Engineer: The target is the lasso peptide biosynthesis B2 protein from a Xanthomonadales bacterium, possibly a single domain of it.

Target sequence: MNWHEKLLALLLLPKARNHIVLINKELESKPYDELLNNTYNHPIKKQSLESIVKAYFWASRLLEKGSCLPRSIALFQHLRAVGYEVEHKFGVNKNDSKLAAHAWVEYNGNPLNESADLRKKFTVMD

Starting nanobody, numbered sequentially along the chain: QVQLVESGGGLVQAGGSLRLSCAASGSDSIGILTGWYRQAPGKQRELVAAISSGGRTNYADSVKGRFTLSRDNAKNTVYLQMNSLKPEDTAVYYCNVLITGGYWGQGTQVTVSS

The two are predicted to dock like this:
């Protein structure tokens, strides 16, 4: 990620944080399909994919309880709103006795900012 | 955090069947992905079955073909139908929302006698 993309990610950070907090609250009362179909209000101007992804992952870490579900839904909404064709995915991993589920976003079949072995470990449940 | 309530456990002979229920209370949701875990004495809690809001299921190999998950969205409840039970299925069974995680309940004891 180049210097300009890092700067854009920093500028997006407060909005990304607020968006994740909103989605986390909405998950208490709204079904998943409704959240995926909601229109996210954002400037139409195209933004760097890497900058947006970085902003949401940084914002999630600042929230200390960064759950992958509200982060991934908020990220999905933002990326779709600026024109990226993305999919929201979730799945289970049977090899771990702890929390063995994950949610993420894919662009062109590629999990965004996820471990390289994600698709080996998780069975998609969408 | 969400807390779900388990019920339906009991004592059954090998080869028998039980149906466990997992219900959300009040305004809580069973979530997009809900799972059943079990913990046998001296062992770690393991995920045995999961069901998505769309009804897609996944099963641990040890229970595949014998256990069936189903979901009743109107009742906000997930059911685990356990057939052909074996003594090794003896455990405390817990349900929880996956991904975000909820509070663990007390679970429901399943005991399979030979």

Analyst: Every structure and binding outcome here is computed, not measured.

Engineer: The first round puts G31L+T100R into the binder. Which way is affinity predicted to shift?

Analyst: Neither way, most likely. In CDR1, position 31 makes no lasting contact as glycine or leucine. In CDR3, Thr100 rests against the target's Leu69. Arg100 keeps that contact, reaches Leu27, hydrogen-bonds to Asn24 and forms a salt bridge with Glu28. Binder Tyr37 also meets target Leu99. The new polar bonds may only repay the cost of displacing water and restraining a flexible arginine.

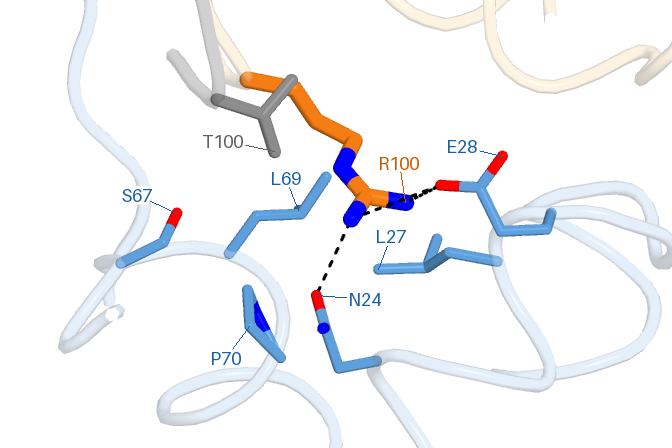
T100R near target Asn24, Leu27, Glu28 and Leu69, with the old side chain gray, the new one orange and target residues blue. Throughout, dashed lines are the polar contacts of just the one model drawn; some don't hold up in repeat predictions, and the text doesn't count them.

Engineer: Would you class L33F as affinity-enhancing, affinity-reducing or neutral?

Analyst: Strongly affinity-reducing, by prediction. Leu33 in CDR1 nestles against the target's Phe90, Val92 and Met125, while the phenylalanine variant has no reliable binding arrangement. Both side chains are hydrophobic, so the rigid, bulkier ring probably fits this patch poorly.

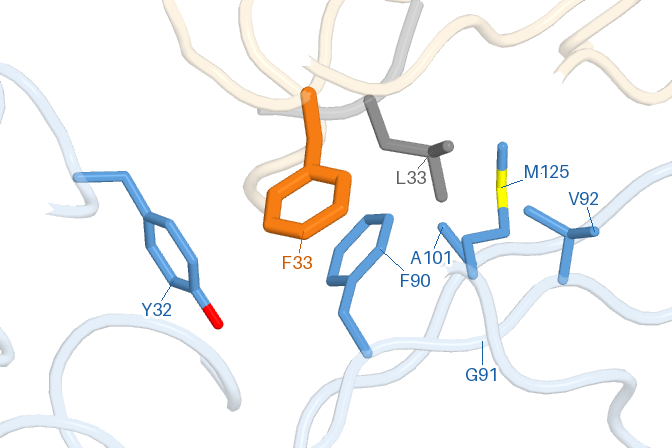
L33F with target Phe90, Gly91, Val92 and Met125.

Engineer: Would A50L+T100N outcompete the running best?

Analyst: No, it is predicted to lose. In CDR2, Ala50 only grazes target Val92 and Met125, whereas Leu50 presses against Phe90 and Met125. Asn100 gives up threonine's contact with target Leu69. The binder shifts and picks up contacts elsewhere, but its Leu33 leaves Val92, and its Ser52 loses both Phe90 and a hydrogen bond to the Met125 backbone. Crowding by leucine could be responsible, though the edits aren't separated.

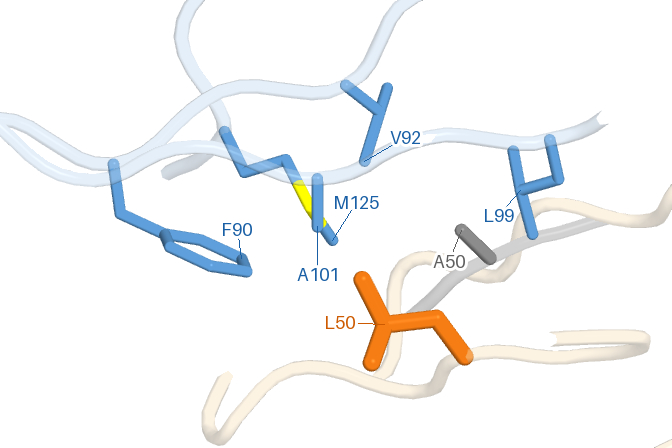
A50L with target Phe90, Val92 and Met125.

Engineer: What does S52R do to binding?

Analyst: It impairs predicted binding. Ser52 in CDR2 lies against target Phe90 and Met125 and hydrogen-bonds to the latter's backbone. Arg52 keeps Phe90 and forms a salt bridge with target Asp33, but loses Met125. The binder moves, and despite some new contacts, its Arg56 also leaves Met125, Asn58 leaves Val92 and Thr100 leaves Leu69. A small hydroxyl side chain seems to suit this close approach better than a long, charged one.

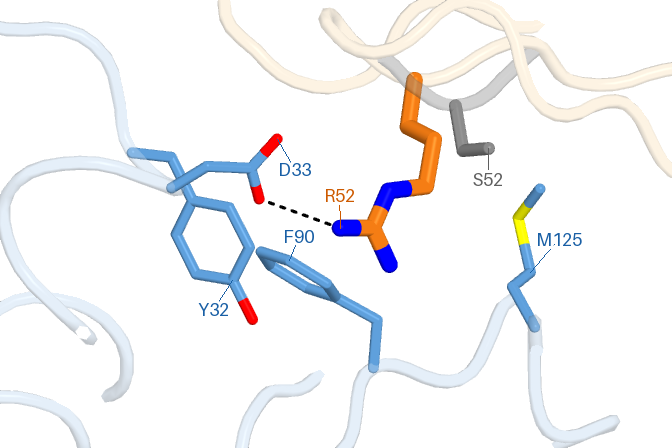
S52R with target Tyr32, Asp33, Phe90 and Met125.

Engineer: Would L33I+I99M compromise the binder's hold?

Analyst: Yes, severely, the predictions suggest. Leu33 normally covers the target's Phe90 patch, and Ile99 in CDR3 touches target Leu69, Ala101 and Ala103. The variant cannot be placed with any certainty. Isoleucine branches closer to the backbone than leucine and may fit badly at 33, but the flexible methionine could contribute too.

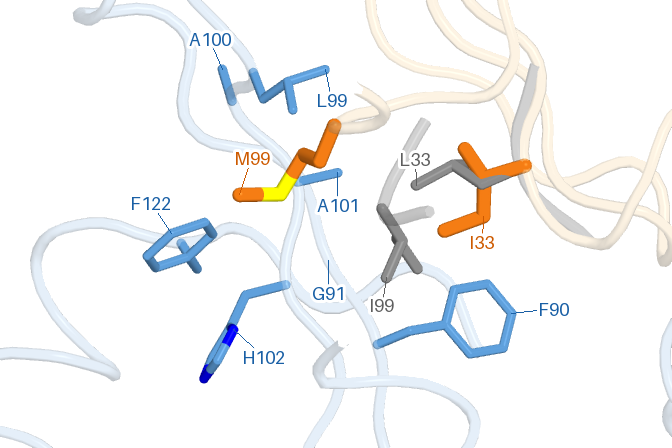
L33I+I99M laid onto the earlier design's pose, near target Phe90, Gly91, Ala100 and Ala101.

Engineer: In which direction does I99R move affinity?

Analyst: Upward; affinity likely rises. Arg99 exchanges isoleucine's contacts with target Leu69, Ala101 and Ala103 for contact with Leu27 and a hydrogen bond to the Asn24 backbone, both in a helical stretch. The binder resettles: its Leu33 gains Gly91, and framework Tyr37 leans on Ala100 and hydrogen-bonds to that backbone. Binder Asn58 loses Val92 and Thr100 loses Leu69. The benefit may come from this new seating as much as from arginine's reach. I99R joins the running best.

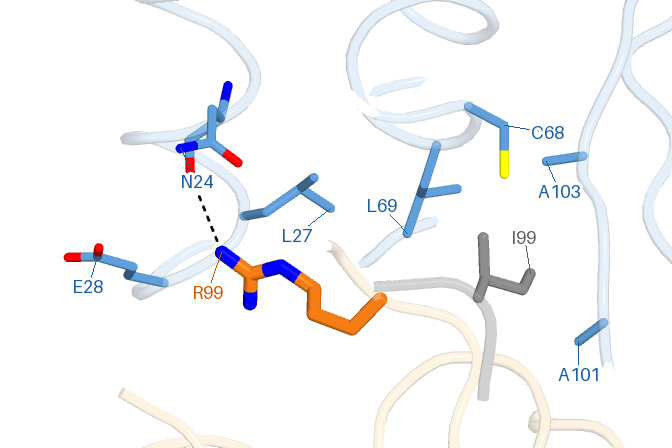
I99R with target Asn24, Leu27, Leu69, Ala101 and Ala103.

Engineer: How would you classify T100R on that background?

Analyst: Neutral, as modelled. Neither threonine nor arginine at 100 now engages the target consistently, which may explain the indifference. Binder Asn96 gains contact with target Ala100 without apparent benefit, so Thr100 stays.

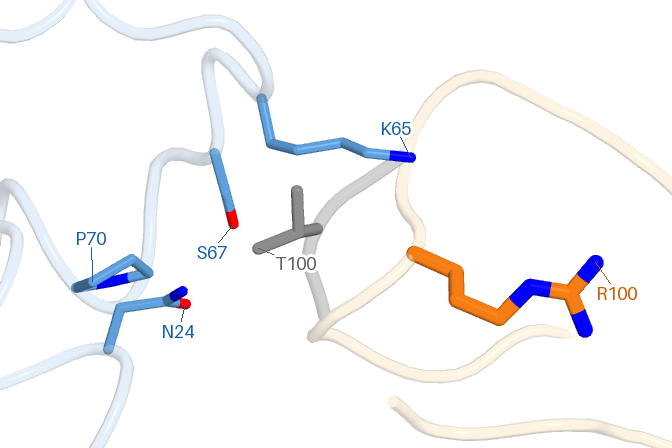
T100R near target Asn24, Lys65, Ser67 and Pro70.

Engineer: Would I32Y beat the running best for the target?

Analyst: No, it would plausibly lose. Ile32 in CDR1 sits against the target's Tyr32 and Phe90. The tyrosine replacing it keeps Phe90 but swaps target Tyr32 for Leu69. As the binder shifts, its Leu33 loses Gly91, and Ser52 loses Met125, hydrogen bond included. The larger ring appears to lever neighbouring residues out of position.

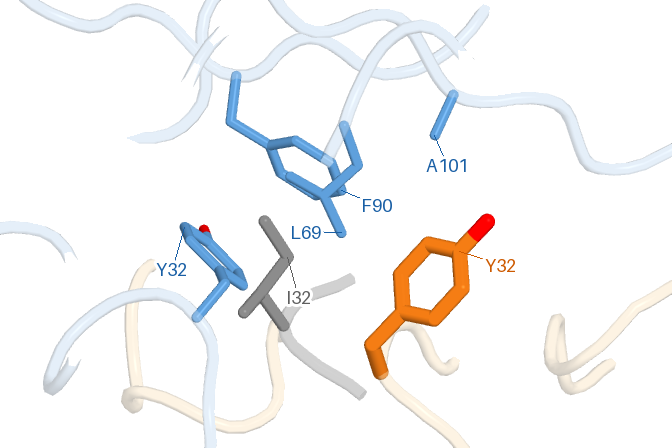
I32Y with target Tyr32, Leu69 and Phe90.

Engineer: What effect does D28H have?

Analyst: Predicted binding is essentially unchanged. Asp28 in CDR1 has no persistent partner, while His28 touches the target's Glu28. Removing a negative charge near a glutamate can help, but this contact seems too peripheral to matter.

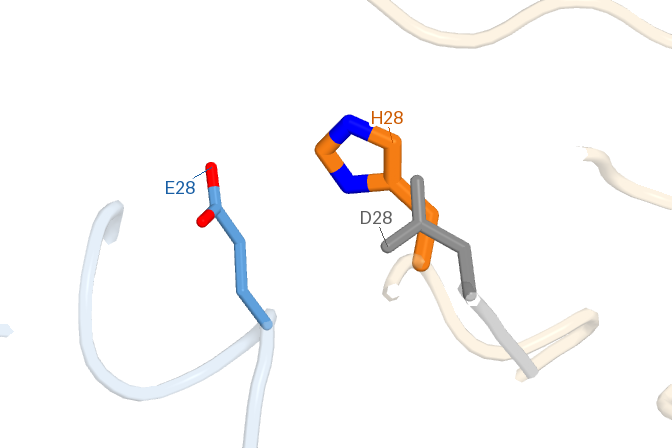
D28H beside target Glu28.

Engineer: Would I32L+L33N loosen the hold?

Analyst: Very likely, and by a large predicted margin. Binder Ile32 and Leu33 together cover target Tyr32, Phe90, Gly91, Val92 and Met125, and the variant finds no convincing placement. Asparagine would put a polar amide against a largely hydrophobic surface, which makes it the natural suspect, although I32L isn't seen alone.

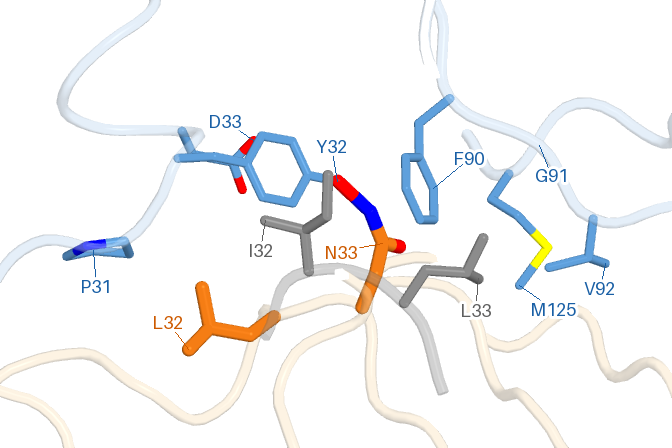
I32L+L33N with target Tyr32, Phe90, Val92 and Met125.

Engineer: Which way does T57S+L98I push affinity?

Analyst: Sharply downward, in the prediction, with no trustworthy complex emerging. Thr57 in CDR2 merely brushes target Met125, but Leu98 in CDR3 lies among Leu69, Phe90, Ala101, His102 and Ala103. Altered branching in such close quarters is a likelier cause than the methyl lost at 57, though neither edit is isolated.

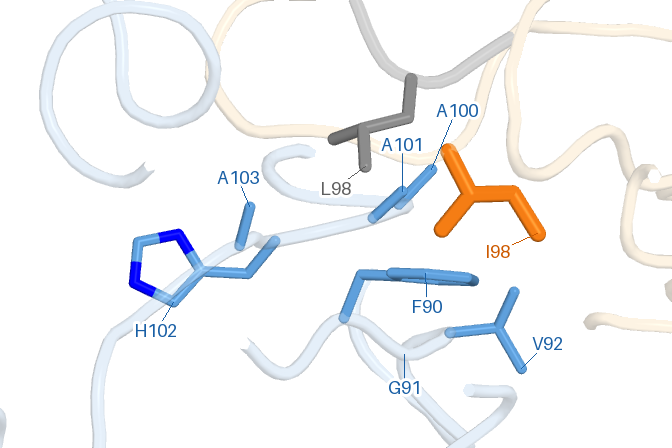
L98I laid onto the earlier design's pose, near target Phe90, Ala101, His102 and Ala103.

Engineer: Is N58A enhancing, reducing or neutral?

Analyst: It is predicted to be neutral. Alanine at this CDR2 position touches target Met125 just as asparagine does, suggesting the amide is dispensable. The binder shifts: its Leu33 trades Phe90 and Gly91 for Leu99, Tyr37 gains Leu99 but loses its hydrogen bond to Ala100, and Ser52 forms one with target Tyr32. These exchanges seem to cancel, and Asn58 stays.

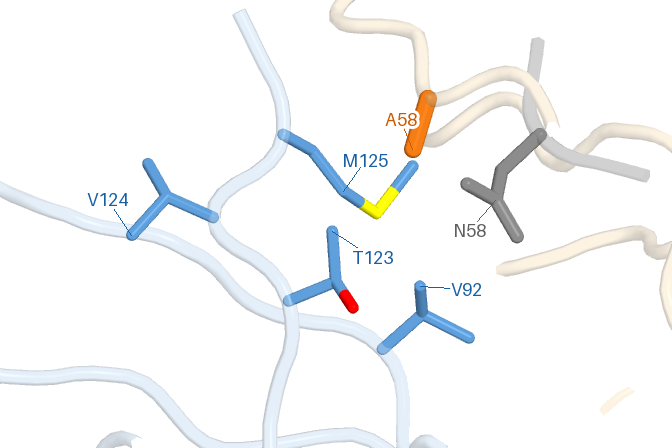
N58A with target Val92, Val124 and Met125.

Engineer: Would T100I outcompete the running best?

Analyst: Plausibly not; they look evenly matched. Like threonine, isoleucine at 100 finds no stable partner, so its extra hydrophobic surface presumably goes unused. Binder Asn96 again picks up target Ala100, to no evident advantage.

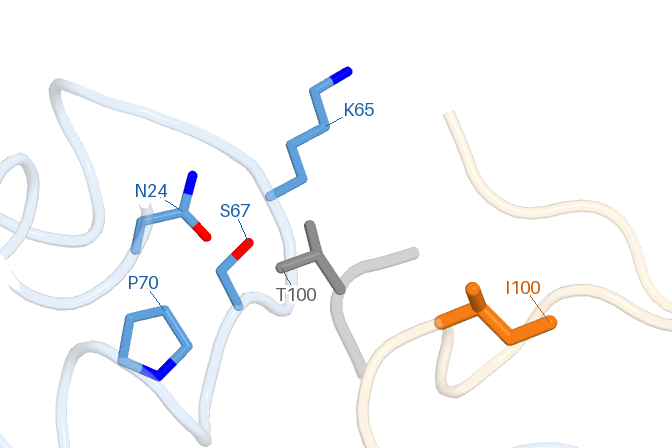
T100I near target Asn24, Lys65, Ser67 and Pro70.

Engineer: What does I51L+G102T do to binding?

Analyst: It enhances predicted binding. Position 51 in CDR2 only skims target Met125, before and after. In CDR3, Gly102 has no regular contact, but Thr102 rests on target Ala101. Binder Thr100 gains a backbone-to-backbone hydrogen bond with Leu69, while Leu98 lets go of Leu69, Phe90 and His102. Replacing a flexible glycine may steady the loop, but credit belongs to the pair. Both edits join I99R in the running best.

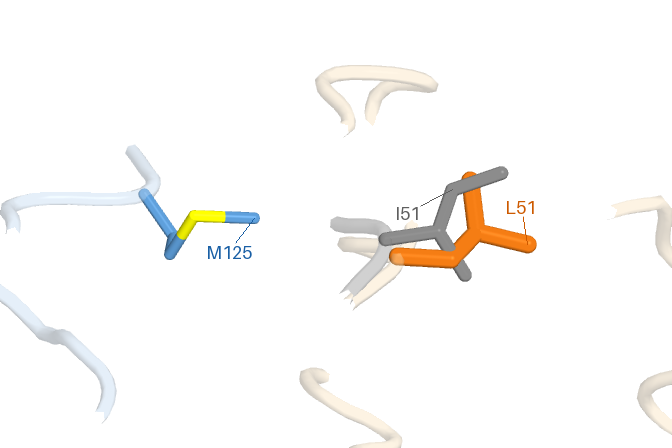
I51L beside target Met125.

Engineer: Would A50I+R56Y compromise the hold?

Analyst: Yes, it is expected to weaken greatly. In CDR2, Ala50 now sits against target Val92 and Arg56 lies along Met125. With both replaced, no dependable binding mode appears. As with A50L, a bigger residue at 50 accompanies a loss, hinting at limited room, but the stiff tyrosine ring at 56 could also be responsible.

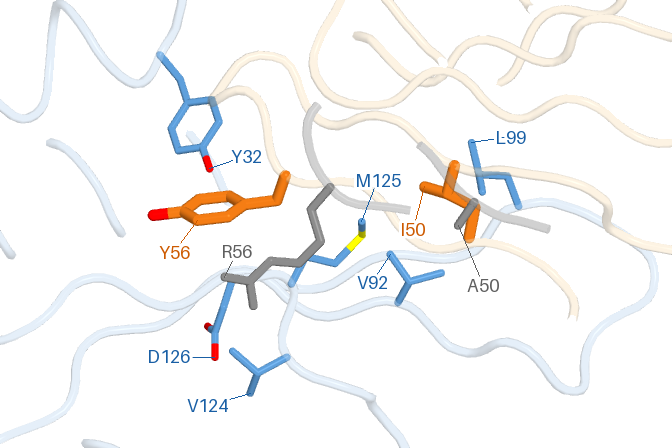
A50I+R56Y with target Val92, Met125 and Asp126.

Engineer: Where does N58D+T100R take affinity?

Analyst: It likely stays about level. Asp58 preserves asparagine's contact with target Met125. Arg100 retains the backbone bond to Leu69 and adds another to Cys68, along with a hydrogen bond to Asn24, contact with Pro70 and a salt bridge to Glu28. As in the first round, these extra polar contacts bring no predicted gain, so neither edit is kept.

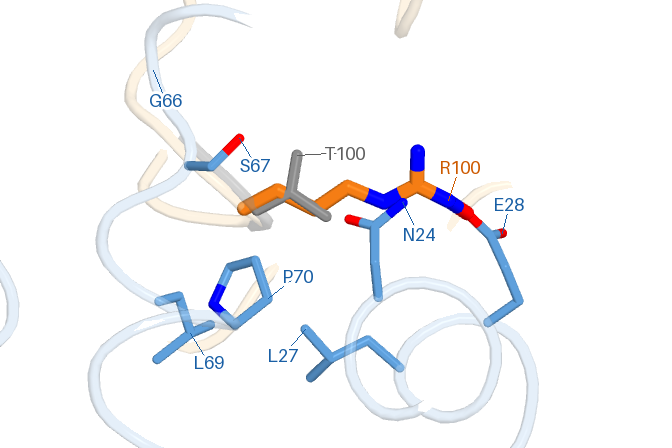
T100R with target Asn24, Glu28, Leu69 and Pro70.

Engineer: Which design comes out best overall?

Analyst: The one carrying I51L+I99R+G102T. It is predicted to bind far better than the starting nanobody, with a confidently modelled interface.

Its sequence: QVQLVESGGGLVQAGGSLRLSCAASGSDSIGILTGWYRQAPGKQRELVAALSSGGRTNYADSVKGRFTLSRDNAKNTVYLQMNSLKPEDTAVYYCNVLRTGTYWGQGTQVTVSS

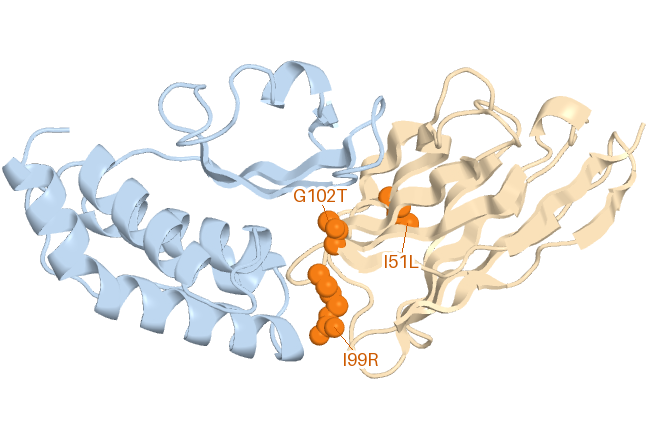
The whole final complex, with the target pale blue, the binder pale orange and side chains that differ from the start as orange spheres.

Engineer: What does this target want from a binder?

Analyst: The predictions favor close aliphatic packing around the target's Phe90, Val92 and Met125, supplied by binder Ile32 and Leu33. Every variant replacing Leu33 fares far worse. They also favor a small residue at 50 and serine at 52, whose hydrogen bond to the Met125 backbone disappears in several losing variants. Binder Leu47 meets Val92 and Lys94, while Arg56 and the more tolerant position 58 flank Met125.

Nearby, binder Tyr37, Asn96 and Trp104 gather around target Ala100, with Tyr37 bonding to its backbone. Leu98 and Thr102 meet Ala101, and position 100 holds Leu69 through the backbone, with threonine sufficient there. Arginine is favored over isoleucine at 99, although it has no steady contact in the final model, so its role may be indirect. Leu51 is supported only together with Thr102.

The predictions argue against aromatic rings at 32 or 33 and arginine at 52, and, less conclusively, against bulk at 50, a polar residue at 33 and isoleucine at 33 or 98. Added salt bridges to the target's Glu28 or Asp33 bring no predicted gain in these variants; preserving the central fit appears to matter more.